# Side-chain edits in a minibinder against a TlpA family disulfide reductase

The target is a TlpA family protein disulfide reductase from a Chitinophagales bacterium.

Target sequence: MVKYFLVISLFFSSEIFSQNFKKVPFDELEQFLASDNDTLYIVNFWATWCKPCLEEMPYFEQIGLEKKNEKVKVILVSVDTESRWEASLSPFITKRNVQSEVWSLYNKKPGDWIDRISPQWSGAIPGTLFMINGKKYFYEKEFTYEELIATIQSINQ

Starting binder sequence: DWDDALDQVAWFIFVVERIIGRSDEKDRREAKRALREAKEILKDPKSNGKSIKKFLIEFKVHFKKAIKTLGKKGEKFIEQLLEKFEELIKIIRK

A model of the two together, with the target as the first chain:
Amino acid sequence: MVKYFLVISLFFSSEIFSQNFKKVPFDELEQFLASDNDTLYIVNFWATWCKPCLEEMPYFEQIGLEKKNEKVKVILVSVDTESRWEASLSPFITKRNVQSEVWSLYNKKPGDWIDRISPQWSGAIPGTLFMINGKKYFYEKEFTYEELIATIQSINQ
Amino acid sequence: DWDDALDQVAWFIFVVERIIGRSDEKDRREAKRALREAKEILKDPKSNGKSIKKFLIEFKVHFKKAIKTLGKKGEKFIEQLLEKFEELIKIIRK
């Protein structure tokens, strides 16, 4: 009995270290998007092949670190295809030492979910959704750190 | 693999269709016609046993034709889509 528990414990520990992102079907993302609370969620849509996404990512990481003791949560939602998750996404997260929570969105039909994020969104990345108190603000642009701070200030007003 | 290629192509088409909806009426009709040709390839992407590489090359020709009508009003993202498409074809060559 005890011997089997030790083997199982070691096996579970190994499995915990094998993934550095959360696999999210759109229905789960959609349930999250229906959240109505006073935490400011900054949801950034990106992919490992999107150069402007990668250029702005340090600014989102900086916000997450600076505001870790505030009601601010950064979530980086990758739209990399599932076949690229282990080959590209996971190694990227490790190599770049990404600290924010990373979700990988399973999407076979982008037309169905992009409109649910924002009807004004073309689907081009980077795109960033800000959510607080049941309100949503979407920006289809590459942010500088200053623009990101200014946008957060504007939304909190 | 085929699922990866098809998913990326579907994403590119979706973005281009929305950008077309923002263009003026003349550019919209020309771009829609070119994109419709590209989408016909998606109905049977493996037709006649064609490889993923051949599929992507055929799609690129039609996709580039559609984007060409929007290039003068293109954003950095459209230019990045073209560059990513070329990189994808390069990777699949093997």

All structures and changes in binding described here are predictions, not measurements.

## Q80R

The Q80R design ranks about level with the starting sequence. The edit puts a positive charge in binder helix 4, but neither version can be placed reliably on the target, so there are no contacts to compare. The starting binder remains the parent sequence.

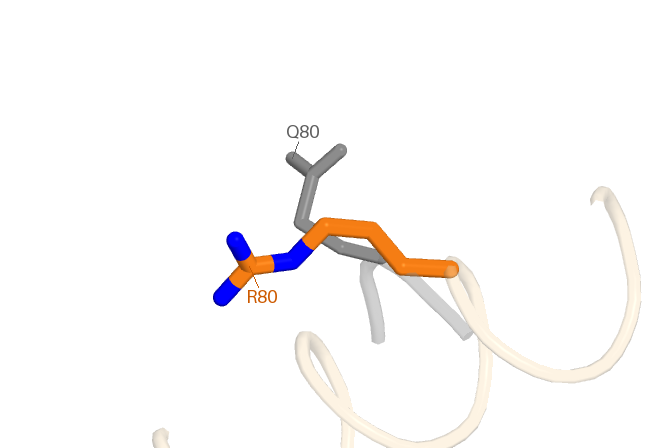
Q80R, with the old side chain in gray and the new in orange; target residues, blue in close-ups, are too distant to be drawn here. Here and below, any dashes link polar atoms that lie close in one sampled model; the description keeps to bonds found in a majority of the models.

## W11S and E87D

With W11S and E87D, the design ranks worse and is set aside. Helix 1 loses a large aromatic ring, and an acidic side chain in helix 4 is shortened. Losing nonpolar surface may be the cost, but the binding mode is uncertain before and after, and the two edits cannot be separated.

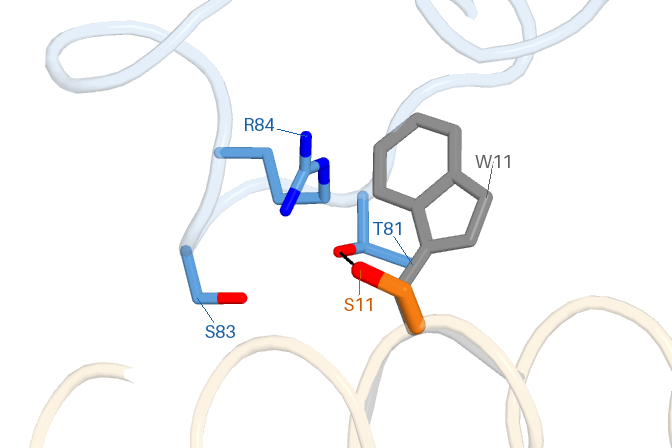
W11S near target T81, S83 and R84, with the old binder overlaid on the new pose.

## F14Y and R22K

Pairing F14Y with R22K leaves the ranking essentially unchanged. Both helix 1 edits are conservative: tyrosine retains an aromatic ring and lysine a positive charge. The binder still finds no well-defined position, and neither edit is kept.

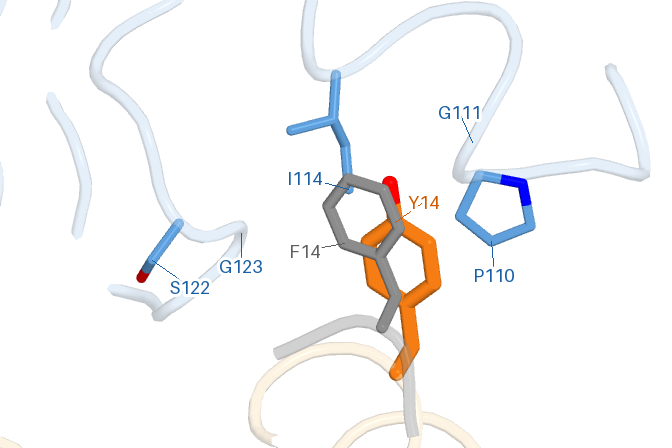
F14Y beside target P110, G111, I114, S122 and G123.

## Q80S and K84Q

The design carrying Q80S and K84Q ranks better and becomes the parent sequence. The binder now has a credible pose, in which Q84 in helix 4 rests against target W49 and S80 just grazes target P52. A small serine may fit more easily beside the proline, while neutral glutamine should be cheaper to bury than lysine. Either edit, or both, could account for the gain.

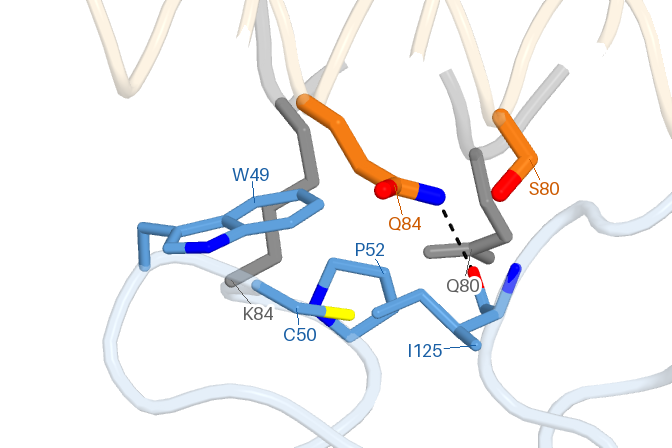
K84Q and Q80S with target W49, C50, P52 and I125, the old binder superimposed on the new pose.

## L81R

L81R makes no appreciable difference to the ranking. The helix 4 leucine has no persistent target contact, whereas arginine reaches the backbone of target I125 with a hydrogen bond. Binder D7 also gains one to target T81. The cost of desolvating and ordering arginine may offset these bonds. The parent sequence keeps L81.

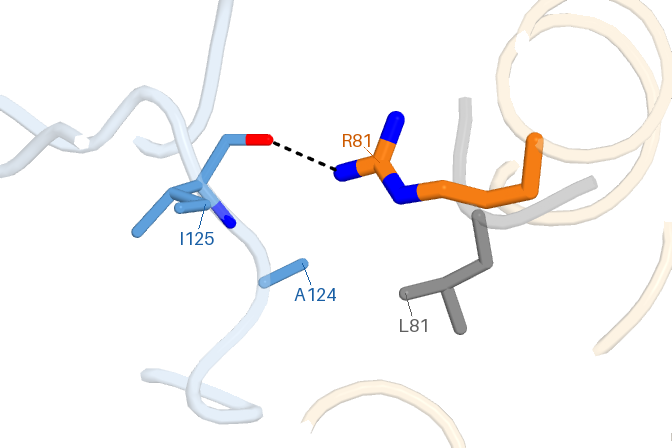
L81R next to target A124 and I125.

## R22F and I91Q

Together, R22F and I91Q rank lower than the parent sequence and are dropped. Binder R22, in helix 1, lies against target Q120 and hydrogen-bonds to the backbone of target P119, Q120 and W121. Phenylalanine has no side-chain donors for this loop, and the pose becomes uncertain. Since I91 in helix 4 makes no consistent contact in the parent, R22F is the likelier cause, though I91Q may contribute.

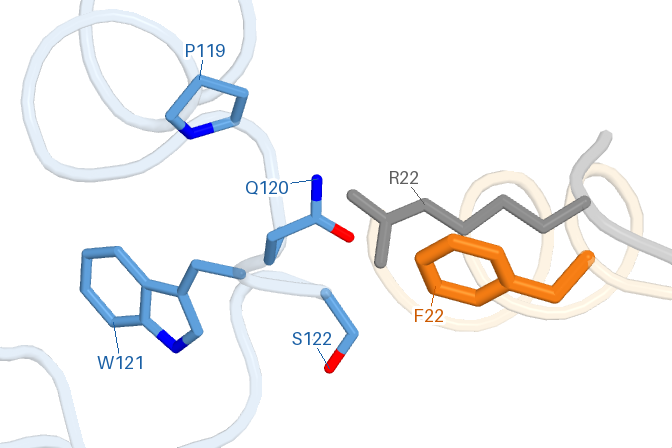
R22F laid onto the earlier pose, beside target P119, Q120, W121 and S122.

## V15Y and S80L

The modelled interface deteriorates sharply with V15Y and S80L. In the parent sequence, V15 in helix 1 sits against target S122, G123 and A124, and S80 lightly brushes target P52. Both replacements are bulkier, and the binder no longer docks convincingly. Crowding at either site is a reasonable inference, and both edits are discarded.

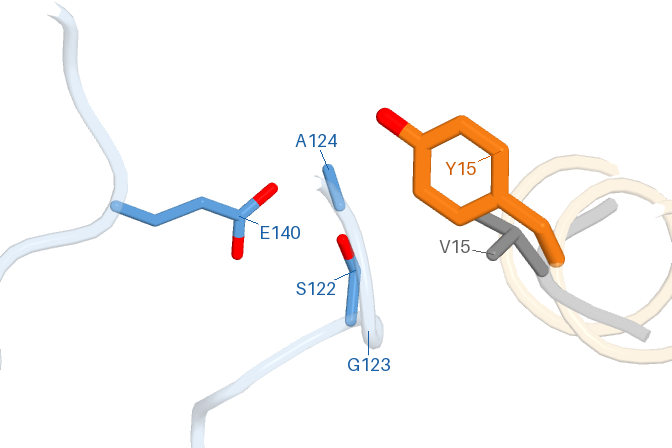
V15Y with target S122, G123, A124 and E140.

## W11I and F14I

Combining W11I and F14I gives a design that ranks worse. In helix 1 of the parent, W11 contacts target W49, P110 and G123, while F14 covers target P110, G111 and I114. Isoleucine is hydrophobic but lacks a broad, flat face to lay against proline and glycine, which may explain why the pose is no longer reliable. The contribution of each ring is unresolved, and both stay.

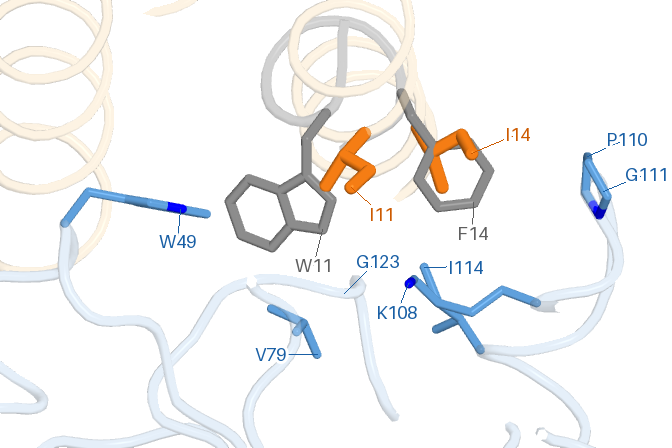
W11I and F14I among target W49, V79, K108, P110, G111, I114 and G123.

## V15S

On its own, V15S ranks lower. Valine supplies a compact nonpolar surface to target S122, G123 and A124, and with the smaller, polar serine the binder's placement becomes doubtful. This single edit suggests that packing against the loop matters, so valine is retained.

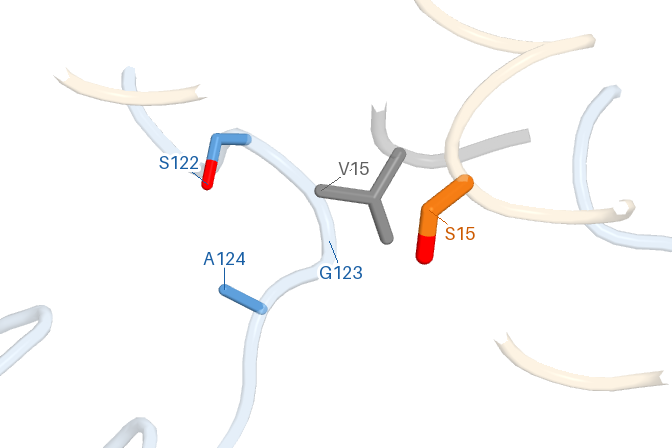
V15S facing target S122, G123 and A124.

## R22Y and E87K

The R22Y and E87K design ranks far worse and is not carried forward. A tyrosine hydroxyl is unlikely to reproduce arginine's hydrogen bonds to the backbone of target P119, Q120 and W121, and no dependable pose remains. Binder E87, in helix 4, has no stable target partner in the parent, but reversing its charge could add to the loss.

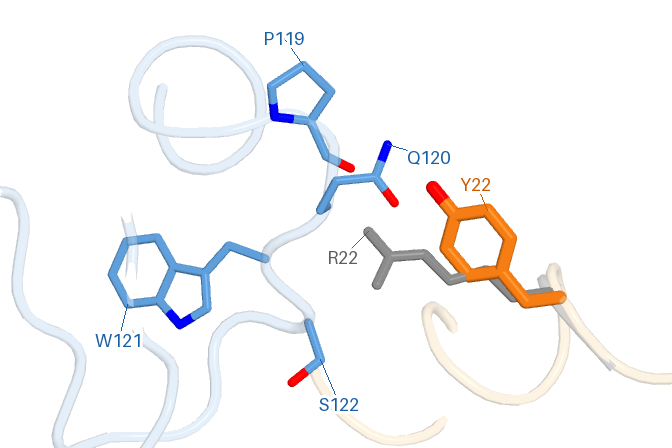
R22Y placed on the earlier pose, near target P119, Q120, W121 and S122.

## Q8M

With Q8M the modelled interface improves, and the edit enters the parent sequence. Both side chains at this helix 1 position lie against target W49, but nonpolar methionine is probably a better partner for the indole ring. Neighbouring binder D7 gains hydrogen bonds to target W49 and the backbone of T81, although it also approaches the like-charged target D80.

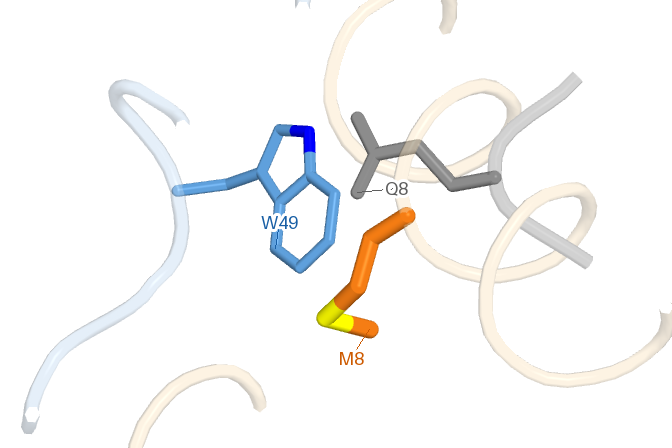
Q8M beside target W49.

## D4A and F14L

Introducing D4A and F14L makes the design rank worse, so neither helix 1 edit is kept. Binder D4 forms a salt bridge with target R84 and a hydrogen bond to target S88, whereas alanine only skims target W49 and R84. Leucine preserves F14's contact with target I114 but loses P110 and G111.

Nearby, binder W11 shifts from target P110 and I114 to W121 and I125, and binder F12 leaves target W49 as D7 settles against it. Lost polar anchoring and reduced packing could both contribute.

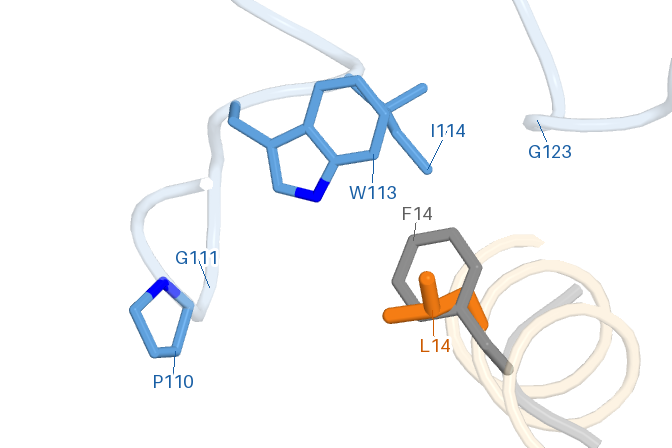
F14L with target P110, G111, W113, I114 and G123.

## D7E and F77V

The design with D7E and F77V ranks higher and becomes the parent sequence. Binder D7 hydrogen-bonds to target W49 and T81 and contacts R84, but sits close to target D80. The longer glutamate instead lies against target T81 and K108, giving up those bonds along with the close approach of like charges. In helix 4, valine maintains phenylalanine's contact with target E140.

Binder D4 gains hydrogen bonds to target T81 and S83, and M8 gains contact with T81, while binder D1 and D3 lose their salt bridges to target R84. Relief of repulsion may help, but neither edit is tested alone.

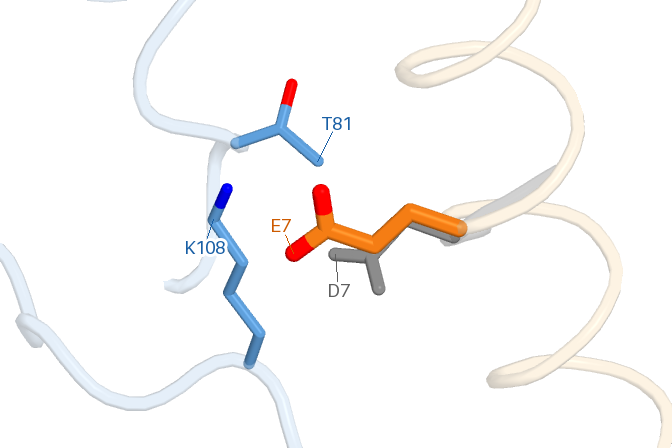
D7E with target T81 and K108, the old binder overlaid on the new pose.

## G74F

G74F ranks worse and is left out. Neither residue at this binder loop position engages the target consistently. Elsewhere, binder M8 moves from target T81 to W49, and R22 trades a salt bridge with target E140 for a hydrogen bond to the backbone of target W121. Glycine may permit a loop geometry that phenylalanine disfavors, which would make the effect indirect.

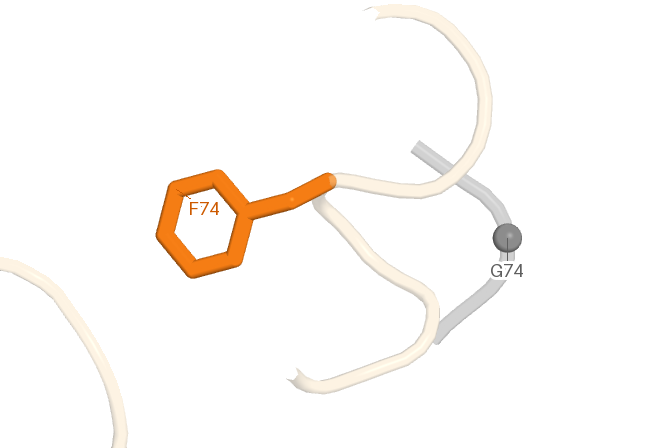
G74F with the old binder laid onto the new pose and no target residue near enough to draw.

## I57K and T69I

The modelled interface improves with I57K and T69I, and both join the parent sequence. These helix 3 positions have no lasting target contact before or after, so the contacts do not explain the gain. An effect on the binder's own fold is possible but speculative.

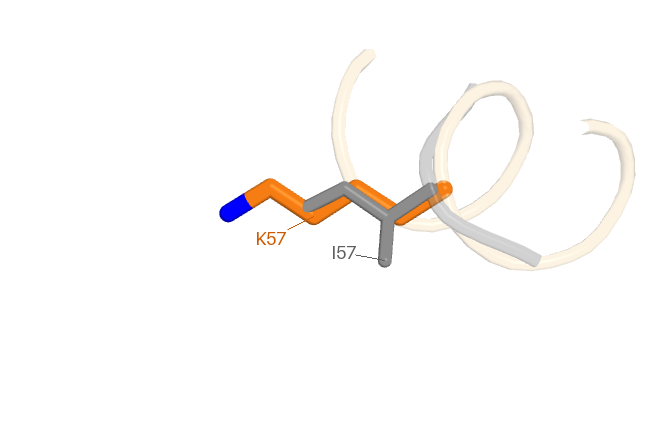
I57K, with no target residue within drawing distance.

## R22W and G49P

With R22W and G49P, the design ranks much lower, and the parent sequence stands. Tryptophan lies along target Q120, W121 and S122 but forfeits arginine's salt bridge to target E140. At the other end of helix 1, D4 loses its hydrogen bonds to target T81 and S83, M8 leaves T81, and D1 and D3 pair with target R84. Binder position 49, in a loop, makes no regular target contact either way, although proline could strain its backbone.

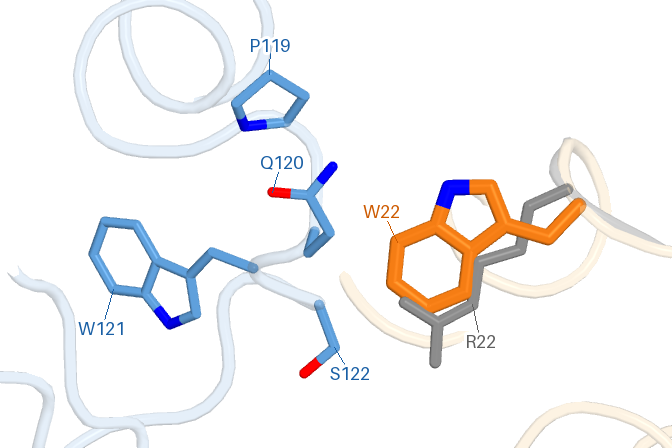
R22W beside target P119, Q120, W121 and S122, with the old binder superimposed on the new pose.

## R22W and R28Q

Paired with R28Q, R22W again ranks far worse, and neither edit is adopted. Position 28 in helix 2 has no sustained target contact in either form. The salt bridge to target E140 again gives way to packing on target Q120, W121 and S122, with the same rearrangement around T81. Two similar losses with different companion edits point to R22W as the likely cause.

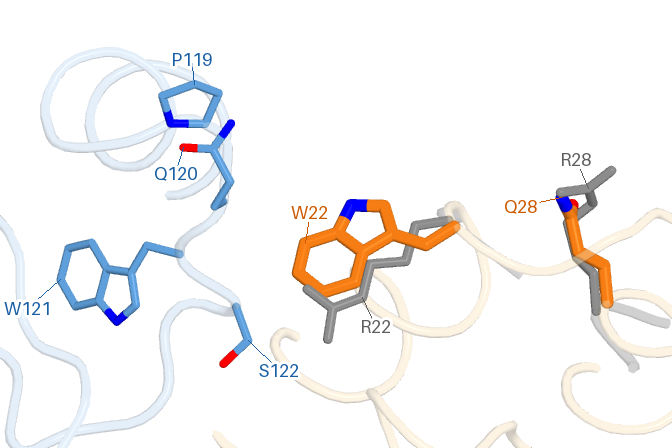
R22W and R28Q with target P119, Q120, W121 and S122, the old binder overlaid on the new pose.

## D4Q and E83R

The modelled interface deteriorates with D4Q and E83R, which are not retained. Binder position 4 exchanges its hydrogen bonds to target T81 and S83 for one to T48 and a contact with W49. In helix 4, the charge reversal replaces a salt bridge to target K51 with one to target E142.

Binder D1 and D3 gain contacts with target R84, but M8 loses target T81 and R84, R18 loses its bond to the target P119 backbone, and E7 nears the acidic target D80. The new contacts apparently do not compensate, though neither edit can be singled out.

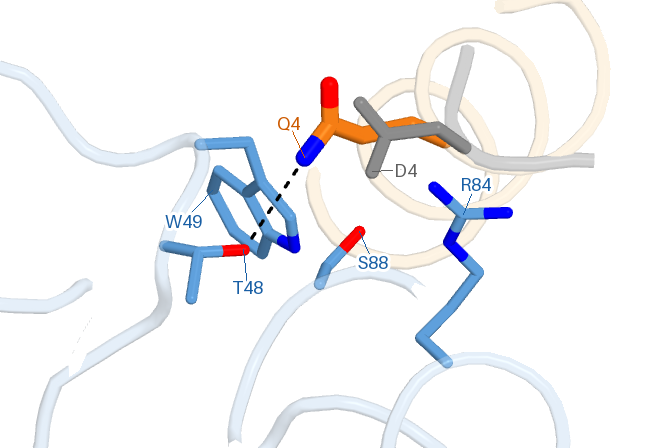
D4Q near target T48, W49, R84 and S88, with the old binder laid onto the new pose.

## The design with D7E, Q8M, I57K, T69I, F77V, Q80S and K84Q

The best design overall combines these edits. It ranks far better than the starting binder and has a confidently predicted interface.

Final sequence: DWDDALEMVAWFIFVVERIIGRSDEKDRREAKRALREAKEILKDPKSNGKSIKKFLKEFKVHFKKAIKILGKKGEKVIESLLEQFEELIKIIRK

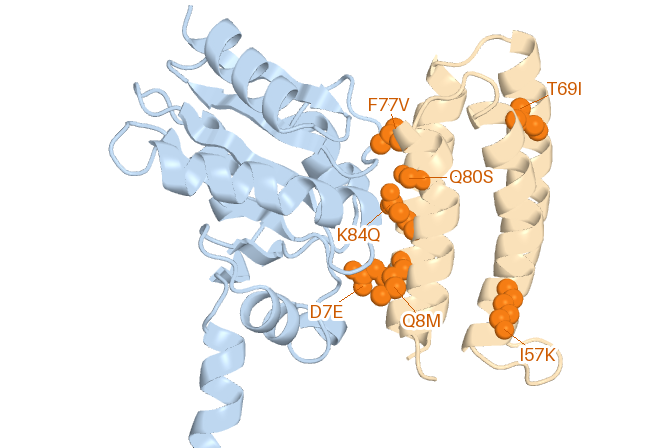
The whole final complex, with the target in pale blue, the binder in pale orange and side chains that differ from the start as orange spheres.

## What the predictions favor

The predictions favor an interface carried by binder helices 1 and 4. Helix 1 supplies a nonpolar centre, with aromatic W11 against target W49, P110, A124 and I125, F12 against W49, and F14 against P110, G111 and I114. Position 15 suits a compact hydrophobic residue facing target S122 to A124, and methionine is preferred to glutamine at position 8.

Charged residues flank this centre. Binder D4 hydrogen-bonds to target T81 and S83, and E7 rests on target T81 and K108. Binder R18 pairs with target D115 and bonds to the backbone of P119 and W121, while R22 pairs with target E140. Position 22 appears to need a positively charged hydrogen-bond donor, as every design with an aromatic residue there ranks lower.

On helix 4, the favored combination is a small S80 beside target P52 and a neutral Q84 that contacts target W49 and C50 and bonds to the I125 backbone. Binder E83 pairs with target K51, and E87, L88 and I91 gather around target W49.

The predictions argue against serine at position 15, phenylalanine at 74 and aromatics at 22. Less certainly, because the evidence comes from paired edits, they disfavor removing the rings at 11 and 14, adding bulk at 15 and 80 together, and replacing the acidic residues at 4 and 83. New polar contacts alone do not ensure stronger predicted binding.